# Fitting a nanobody to a bacterial PBP domain

A leucine juts from a helix of the target, a bacterial PBP domain-containing protein, with a methionine and an arginine about a turn away. The binder is a nanobody modelled against this patch. Every structure and outcome here is a computer prediction, untested by experiment.

Target: MKAKLLFLSVLFLCIKADMSAQVAVIVNKSVPVGSINKAKLLDIYSISEKKWDNGQKIVVFDLKTEDSAKEKFYRYIGKSNAELKKTWMRVQLTGAGSAPQALYSDDEIVSRVASTPGAIGFVELKNVNGSVRVVAKIE

Starting nanobody: QVQLVESGGGLVQAGDSLRLSCAASGRTSSIEAMGWFRQAPGKERERVASIQARDGKTDYADSVKGRFTISRDNAKRTLYLQMNTLKPEDTAVYYCAALTEDDKAYWGQGTQVTVSS

This is the structural model for those sequences.
Amino acid sequence: MKAKLLFLSVLFLCIKADMSAQVAVIVNKSVPVGSINKAKLLDIYSISEKKWDNGQKIVVFDLKTEDSAKEKFYRYIGKSNAELKKTWMRVQLTGAGSAPQALYSDDEIVSRVASTPGAIGFVELKNVNGSVRVVAKIE
Amino acid sequence: QVQLVESGGGLVQAGDSLRLSCAASGRTSSIEAMGWFRQAPGKERERVASIQARDGKTDYADSVKGRFTISRDNAKRTLYLQMNTLKPEDTAVYYCAALTEDDKAYWGQGTQVTVSS
């Protein structure tokens, strides 16, 4: 009994862990970094960090659609979407910055990141193309 | 708890003025900041203007600077948005928002502003 229950629990967890697509964090080719760690991503998406090291303004894109990539991204950076939306409202109401612009699809995010100097966003890895640079991959 | 009710929206012509009001009720003494947001069809909700409760400091989106003025009447517990020189691009549902000291956010139901050319 205990061994069968433990096996089912492990299988259930493995299925959940394996069902999500990899997430890529992408930037405009003008962005002066090769990679970005979890802490810097949180600072960027919290609007605590507003400029790249070269002084270029960070332009942050979010995804409007609720899907596994969005869920995986926010879990990775360590704040829920609800927590960040409160932070974004505070930033806007206090004049400290602008909220991320939510876009409707990965293709739109890739296109907007490619055409917007200083931009950052997240998409499923399979939807990345050569117009943008990948600076983090999230399993 | 804070409740917000907007009024003053309507249909106007380009170049006209309009004043929006937002009546606040409930635990309004806990409000740290208030603002006006707007959402045009098919677009994201965006900040228009904000005002700090403590020192009255205001901030405006670039698209409305010089045309819109946010103000408060603390005695009436009312937030205002004076909108001058309206443009068709100002057409949106306008929302009042409040942030309280315990990091809770409150929204009104919205009031439609339509600016015809």
């Amino acid at each position: 009994m205990k061994a069968k229950l433990l096996f089912l629990s492990v299988l259930f967890l493995c299925i959940k862990a394996d069902m999500s697509a990899q997430v890529a964090v992408i930037v405009n080719k003008s962005v002066p970094v090769g990679s970005i760690n979890k802490a810097k991503l949180l600072d960027i998406y919290s609007i605590s960090e507003k400029k790249w090291d070269n002084g270029q303004k960070i332009v942050v894109f979010d995804l409007k659609t609720e899907d596994s990539a969005k869920e995986k991204f926010y879990r990775y950076i360590g704040k829920s979407n609800a927590e960040l939306k409160k932070t974004w409202m505070r930033v806007q109401l206090t004049g400290a910055g602008s909220a991320p612009q939510a876009l409707y699809s990965d293709d739109e995010i890739v296109s907007r990141v490619a055409s917007t100097p200083g931009a950052i966003g997240f998409v499923e890895l399979k939807n990345v193309n050569g117009s943008v640079r990948v600076v983090a991959k999230i399993e | 708890q804070v409740q917000l009710v907007e009024s003053g929206g309507g249909l106007v012509q380009a170049g006209d003025s309009l004043r929006l009001s937002c009546a606040a009720s409930g635990r309004t003494s806990s409000i740290e900041a208030m603002g006006w947001f707007r959402q045009a069809p098919g677009k994201e909700r965006e900040r228009v203007a904000s005002i700090q409760a403590r020192d009255g400091k205001t901030d405006y989106a670039d698209s409305v600077k010089g045309r819109f003025t946010i103000s408060r009447d603390n005695a009436k517990r009312t937030l205002y948005l004076q909108m001058n020189t309206l443009k068709p691009e100002d057409t949106a549902v306008y929302y009042c928002a409040a942030l309280t000291e315990d990091d809770k956010a409150y929204w009104g139901q919205g009031t439609q502003v339509t600016v015809s050319s």

Residues are numbered sequentially along each chain, without an antibody numbering scheme. At the start, binder Phe37, Ser50 and Gln52 meet target Leu93, while binder Glu32 and Asp103 form salt bridges with target Arg90. Every swap is in the binder, and each design is compared with the parent sequence, the best one so far.

## CDR3 and the face of the helix

What does Lys104→Glu/Ala105→Val do?

Prediction: A gain, and this becomes the parent sequence. In CDR3, Lys104 has no lasting partner, whereas glutamate forms a salt bridge with target Lys86. Valine keeps alanine's contact with target Met89 and also reaches Leu93. Both charge pairing and added nonpolar contact could contribute.

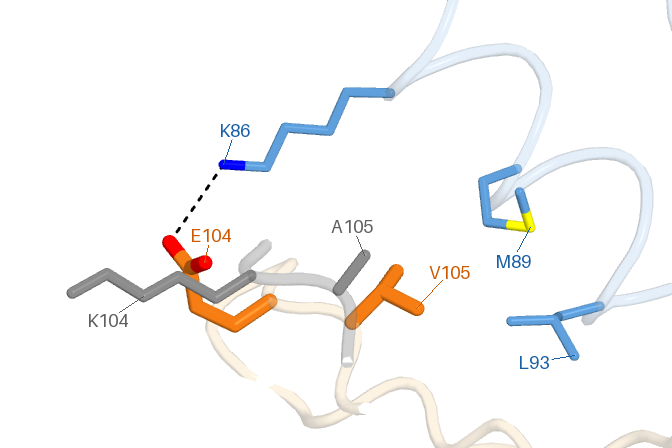
Ala105→Val and Lys104→Glu beside target Lys86, Met89 and Leu93, with old side chains gray, new ones orange and target residues blue. Only one of the repeated predictions is pictured each time, with dashes for its possible hydrogen bonds; the text goes by what most predictions agree on, which may be fewer bonds.

How does Ser50→Val/Gln52→Leu/Val105→Trp fare?

Prediction: It ranks far lower, and no reliable complex emerges. In the parent sequence, Ser50 of CDR2 touches target Leu93, Gln52 hydrogen-bonds to the target's Thr94 backbone, and Val105 lies against target Met89 and Leu93. Tryptophan may be too bulky there, but any of the swaps could contribute.

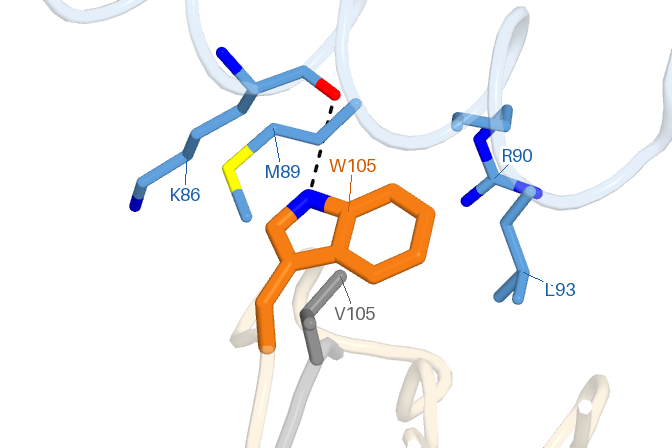
Val105→Trp with target Lys86, Met89, Arg90 and Leu93.

What follows from Ala97→Ile/Asp103→Gln?

Prediction: Predicted affinity decreases. Isoleucine at CDR3 position 97 touches target Leu93, as alanine already does. Gln103 trades the salt bridge with target Arg90 for a hydrogen bond through its own backbone. Binder Glu44 also loses a salt bridge with target Lys64, and Gln52 its backbone bond, so the extra bulk may unsettle the fit.

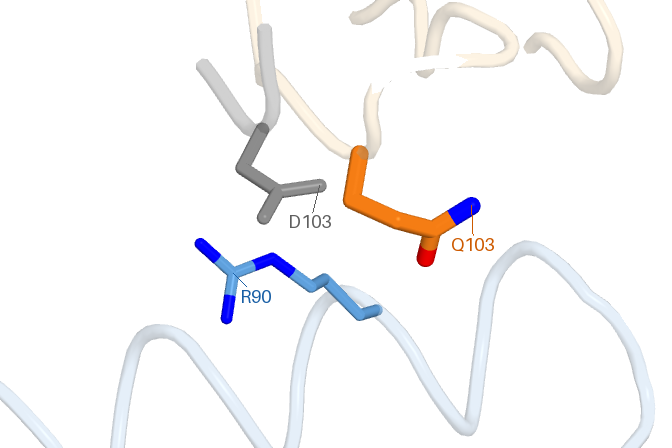
Asp103→Gln beside target Arg90.

How does Gln52→Tyr/Leu99→Met compare?

Prediction: This design is predicted to bind worse. Tyrosine still rests on target Thr94 but lacks glutamine's hydrogen bond. In CDR3, Leu99 spans target Arg90 and Leu93, while methionine touches only Arg90. A new bond from binder Ser50 to the Leu93 backbone apparently does not compensate.

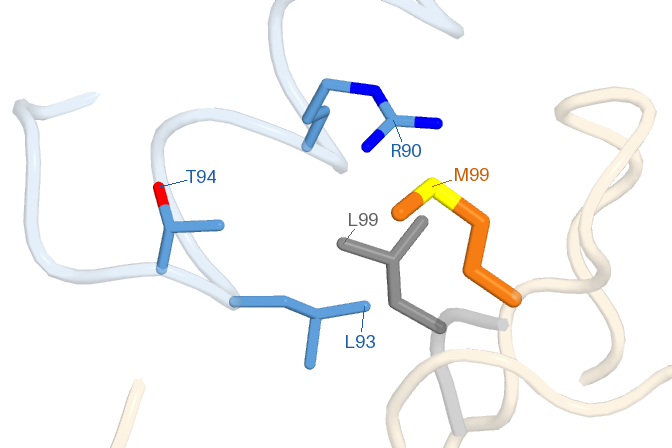
Leu99→Met with target Arg90, Leu93 and Thr94.

## Around the target's lysine and arginine

What happens with Asp103→Glu/Glu104→Gln?

Prediction: A loss. Glu103 keeps the negative charge and still lies against target Arg90, but forms no salt bridge, perhaps because it is longer. Neutral Gln104 lets go of target Lys86. The effects of these two broken pairings cannot be separated.

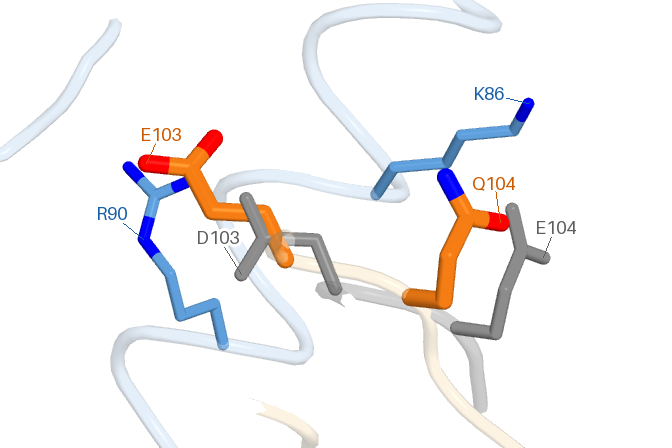
Asp103→Glu and Glu104→Gln with target Lys86 and Arg90.

Where does Asp59→Asn/Asp102→Ser/Asp103→Asn rank?

Prediction: It ranks higher and takes over as the parent sequence. Asn59 in CDR2 settles against target Gly95, which aspartate only grazes, and binder Ser50 bonds to the target's Leu93 backbone. Binder position 102 has no steady partner either way. Asn103 gives up the salt bridge with target Arg90, so that pairing is evidently dispensable. The contacts only partly explain the gain.

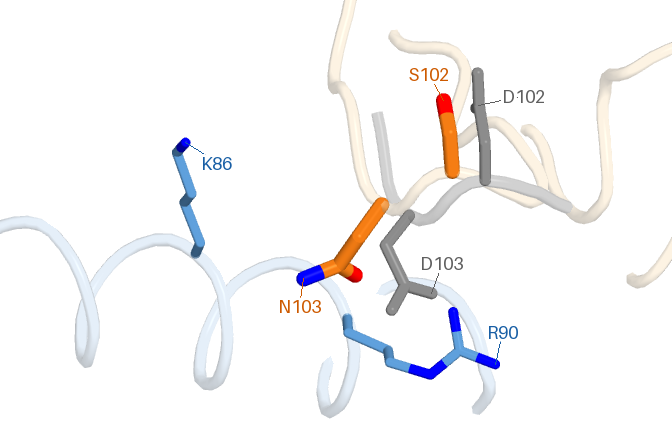
Asp103→Asn and Asp102→Ser with target Lys86 and Arg90.

What is the effect of Glu32→Ala/Leu99→Ile/Asn103→Lys?

Prediction: The swaps are predicted to be severely damaging. Alanine removes CDR1's salt bridge with target Arg90, and Lys103, though only brushing that arginine, brings a like charge near it. Ile99 keeps leucine's contacts and adds target Thr94, but binder Ala33 and Val105 lose touch with target Leu93 and Met89, respectively. A poorer charge match is a plausible cause.

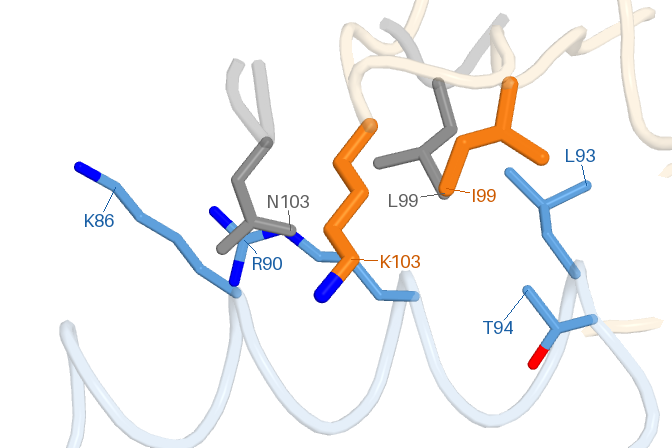
Leu99→Ile and Asn103→Lys with target Lys86, Arg90, Leu93 and Thr94.

What comes of Gln52→Leu/Leu99→Ser/Val105→Gly?

Prediction: Predicted affinity increases, and all three swaps enter the parent sequence. Leu52 rests on target Thr94 without glutamine's hydrogen bond. Ser99 keeps contact with target Arg90 but not Leu93, and Gly105 only skims target Met89.

Elsewhere, binder Asn103 now touches target Lys86 and hydrogen-bonds to Thr87, and binder Glu32 reaches target Thr94. Smaller CDR3 side chains may let the loop reseat. Leu52 also appeared in the design containing Val50 and Trp105, so suspicion for that loss shifts toward those two.

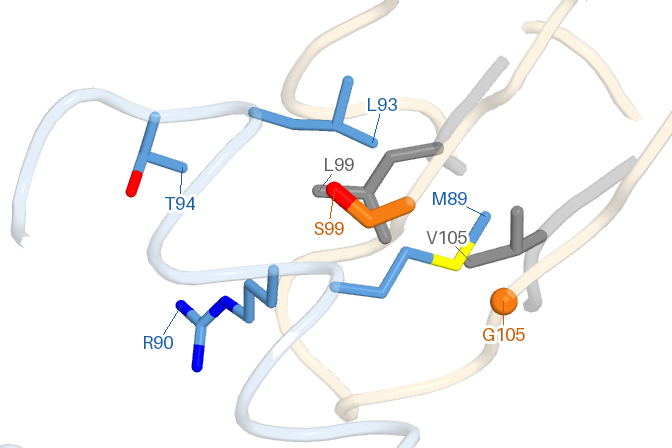
Leu99→Ser and Val105→Gly with target Met89, Arg90, Leu93 and Thr94.

## CDR1 and the tip of CDR3

How does Glu32→Asp/Ala33→Ile perform?

Prediction: There is no clear change, and the parent sequence stays. Asp32 preserves the salt bridge with target Arg90 but no longer reaches Thr94. Ile33 adds that threonine to alanine's contact with target Leu93. Binder Ser99 gains a hydrogen bond to Arg90, while binder Glu44, Arg47 and Leu52 lose interactions, so the changes may cancel.

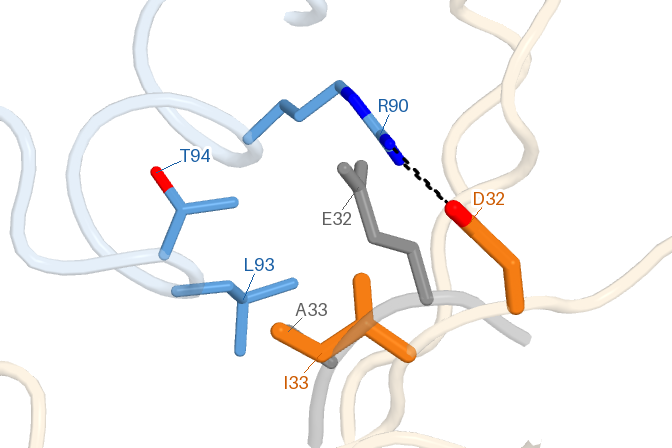
Ala33→Ile and Glu32→Asp with target Arg90, Leu93 and Thr94.

What about Thr100→Tyr/Glu101→Ala?

Prediction: The pair is predicted to be tolerated, without displacing the parent sequence. Both original CDR3 residues only graze target Arg90, as does Ala101. Tyr100 hydrogen-bonds to it through the binder backbone, which needs no aromatic ring, while binder Asn103 slips off target Lys86. These side chains seem peripheral.

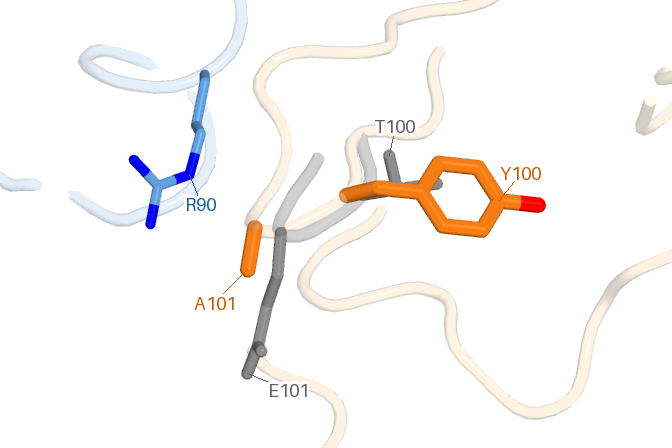
Thr100→Tyr and Glu101→Ala beside target Arg90.

How does Glu32→Asp/Ala33→Ile/Asp55→Asn turn out?

Prediction: It ranks about level and is not carried forward. Asp32 again holds target Arg90, and Ile33 covers target Leu93 and Thr94. Position 55 in CDR2 makes no lasting contact as either residue. Since the CDR1 pair alone is also neutral, this charge appears to matter little.

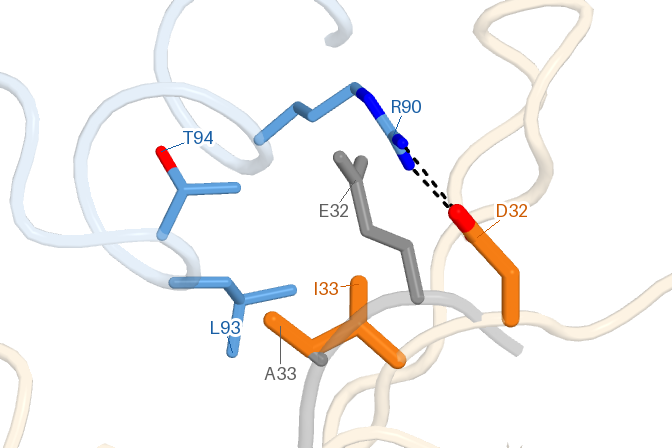
Ala33→Ile and Glu32→Asp with target Arg90, Leu93 and Thr94.

What results from Gly35→Ile/Ser99→Arg/Tyr106→Thr?

Prediction: A large loss, with no dependable placement of the binder. In the parent sequence, Gly35 of CDR1 lies just at the edge of target Leu93, Ser99 sits against target Arg90, and Tyr106 of CDR3 brushes target Met89. Isoleucine could crowd the leucine and arginine could repel Arg90, though neither is tested alone.

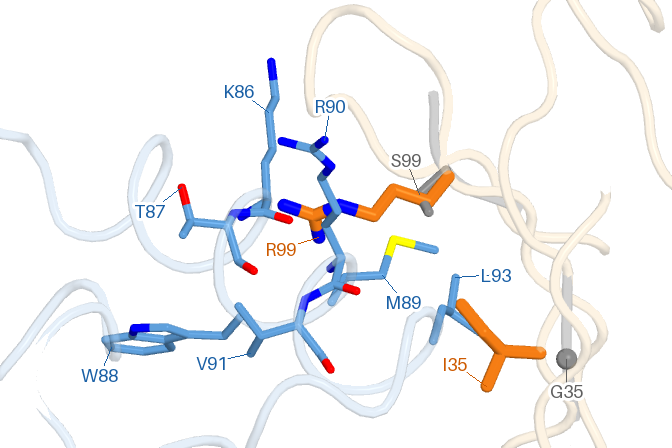
Ser99→Arg and Gly35→Ile laid onto the parent sequence's pose, near target Met89, Arg90 and Leu93.

## CDR2 and the end of the helix

Where does Ala33→Ile/Asn59→Asp/Glu101→Tyr land?

Prediction: It is predicted to bind worse. Ile33 again adds target Thr94. Asp59 keeps a faint contact with target Gly95 but loses those with Leu93 and Thr94, and Tyr101 drifts from target Arg90. Binder Glu104 regains its salt bridge with target Lys86, while binder Glu44 and Arg47 lose their bonds to target Lys64 and Gln92. Ile33 is tolerated alongside Asp32, which points tentatively to the other swaps.

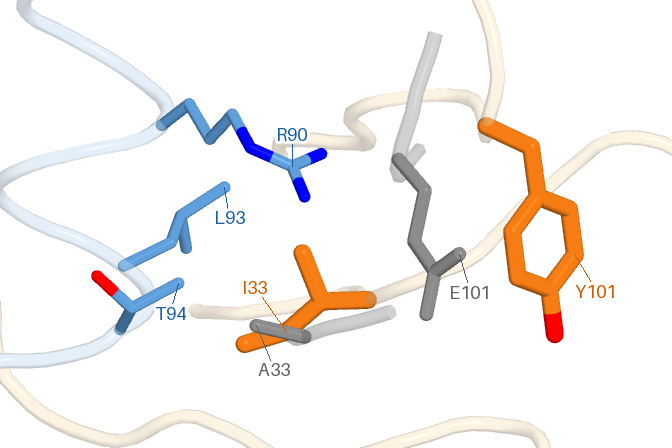
Ala33→Ile and Glu101→Tyr with target Arg90, Leu93 and Thr94.

What does Ser50→Lys/Thr100→Ile/Glu101→His change?

Prediction: Predicted affinity decreases sharply. Lys50 retains serine's packing and backbone bond with target Leu93, but Ile100 and His101 lose their light contacts with target Arg90. Binder Glu32 loses its salt bridge to that arginine, and binder Ala97 shifts from target Leu93 to Met89. The long lysine may push the helix out of position.

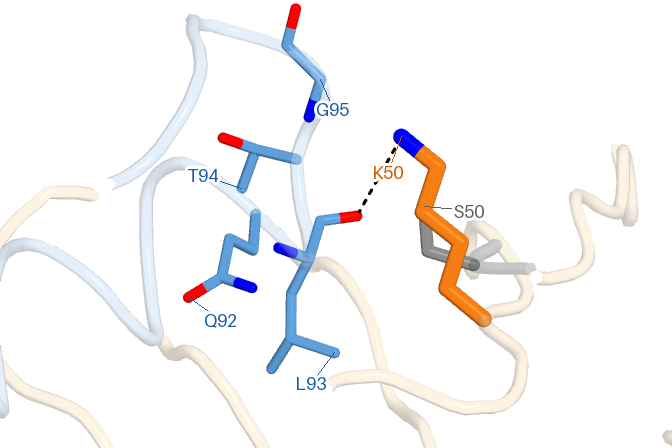
Ser50→Lys with target Gln92, Leu93, Thr94 and Gly95.

How does Ser50→Ile/Asn103→Val/Tyr106→Gln compare?

Prediction: It ranks far lower, and the model finds no convincing arrangement. Isoleucine and valine lack the side-chain groups with which Ser50 and Asn103 hydrogen-bond to the target's Leu93 backbone and Thr87. Gln106 replaces a ring that lightly touches target Met89. Losing the polar anchors is a plausible explanation, though unproven.

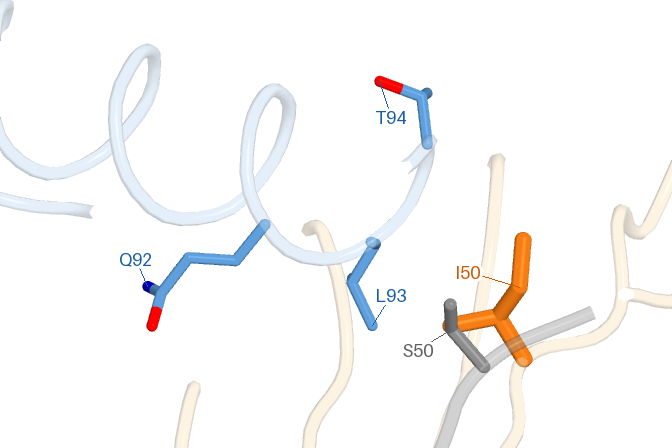
Ser50→Ile with target Gln92, Leu93 and Thr94.

## The whole interface

The best design is the one made by Gln52→Leu/Leu99→Ser/Val105→Gly, which inherits Asn59, Ser102, Asn103 and Glu104. It is predicted to bind far better than the start, with a confidently modelled interface.

Final nanobody: QVQLVESGGGLVQAGDSLRLSCAASGRTSSIEAMGWFRQAPGKERERVASILARDGKTNYADSVKGRFTISRDNAKRTLYLQMNTLKPEDTAVYYCAASTESNEGYWGQGTQVTVSS

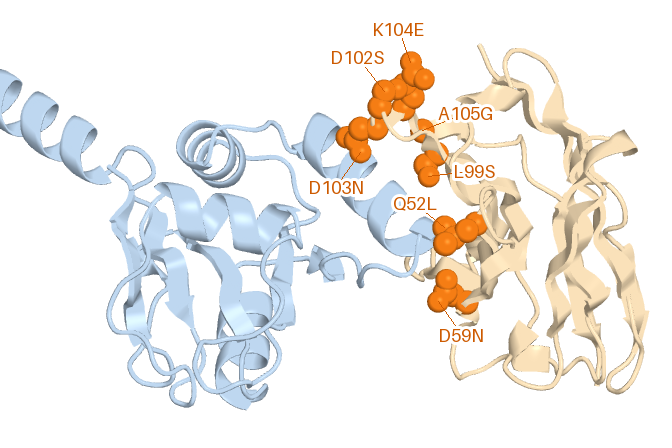
The final complex, with the target pale blue, the binder pale orange and side chains that differ from the start as orange spheres.

The predictions favor a snug pocket for target Leu93, lined by binder Ala33, Phe37, Ser50 and Ala97. Position 50 appears to need a small hydrogen-bonding side chain, since every design replacing serine suffers a large predicted loss. Binder Leu52 covers target Thr94. From the framework, Trp107 rests on target Met89, Arg47 bonds to the target's Gln92 backbone, and Glu44 pairs with target Lys64, although these binder residues are never varied.

For target Arg90, the predictions favor an acid at binder position 32, either glutamate or aspartate. Binder position 103 does best as a short polar asparagine facing target Lys86 and Thr87. Glu104 arrives with a gain, but its salt bridge is not a steady feature of the final complex. Serine at 99 and glycine at 105 do well together with Leu52.

The features to avoid are positive charge at binder positions 99 and 103, loss of the acid at 32, and probably added bulk at 35 or 50 or a large ring at 105. Because swaps come in groups, these preferences are inferences about combinations.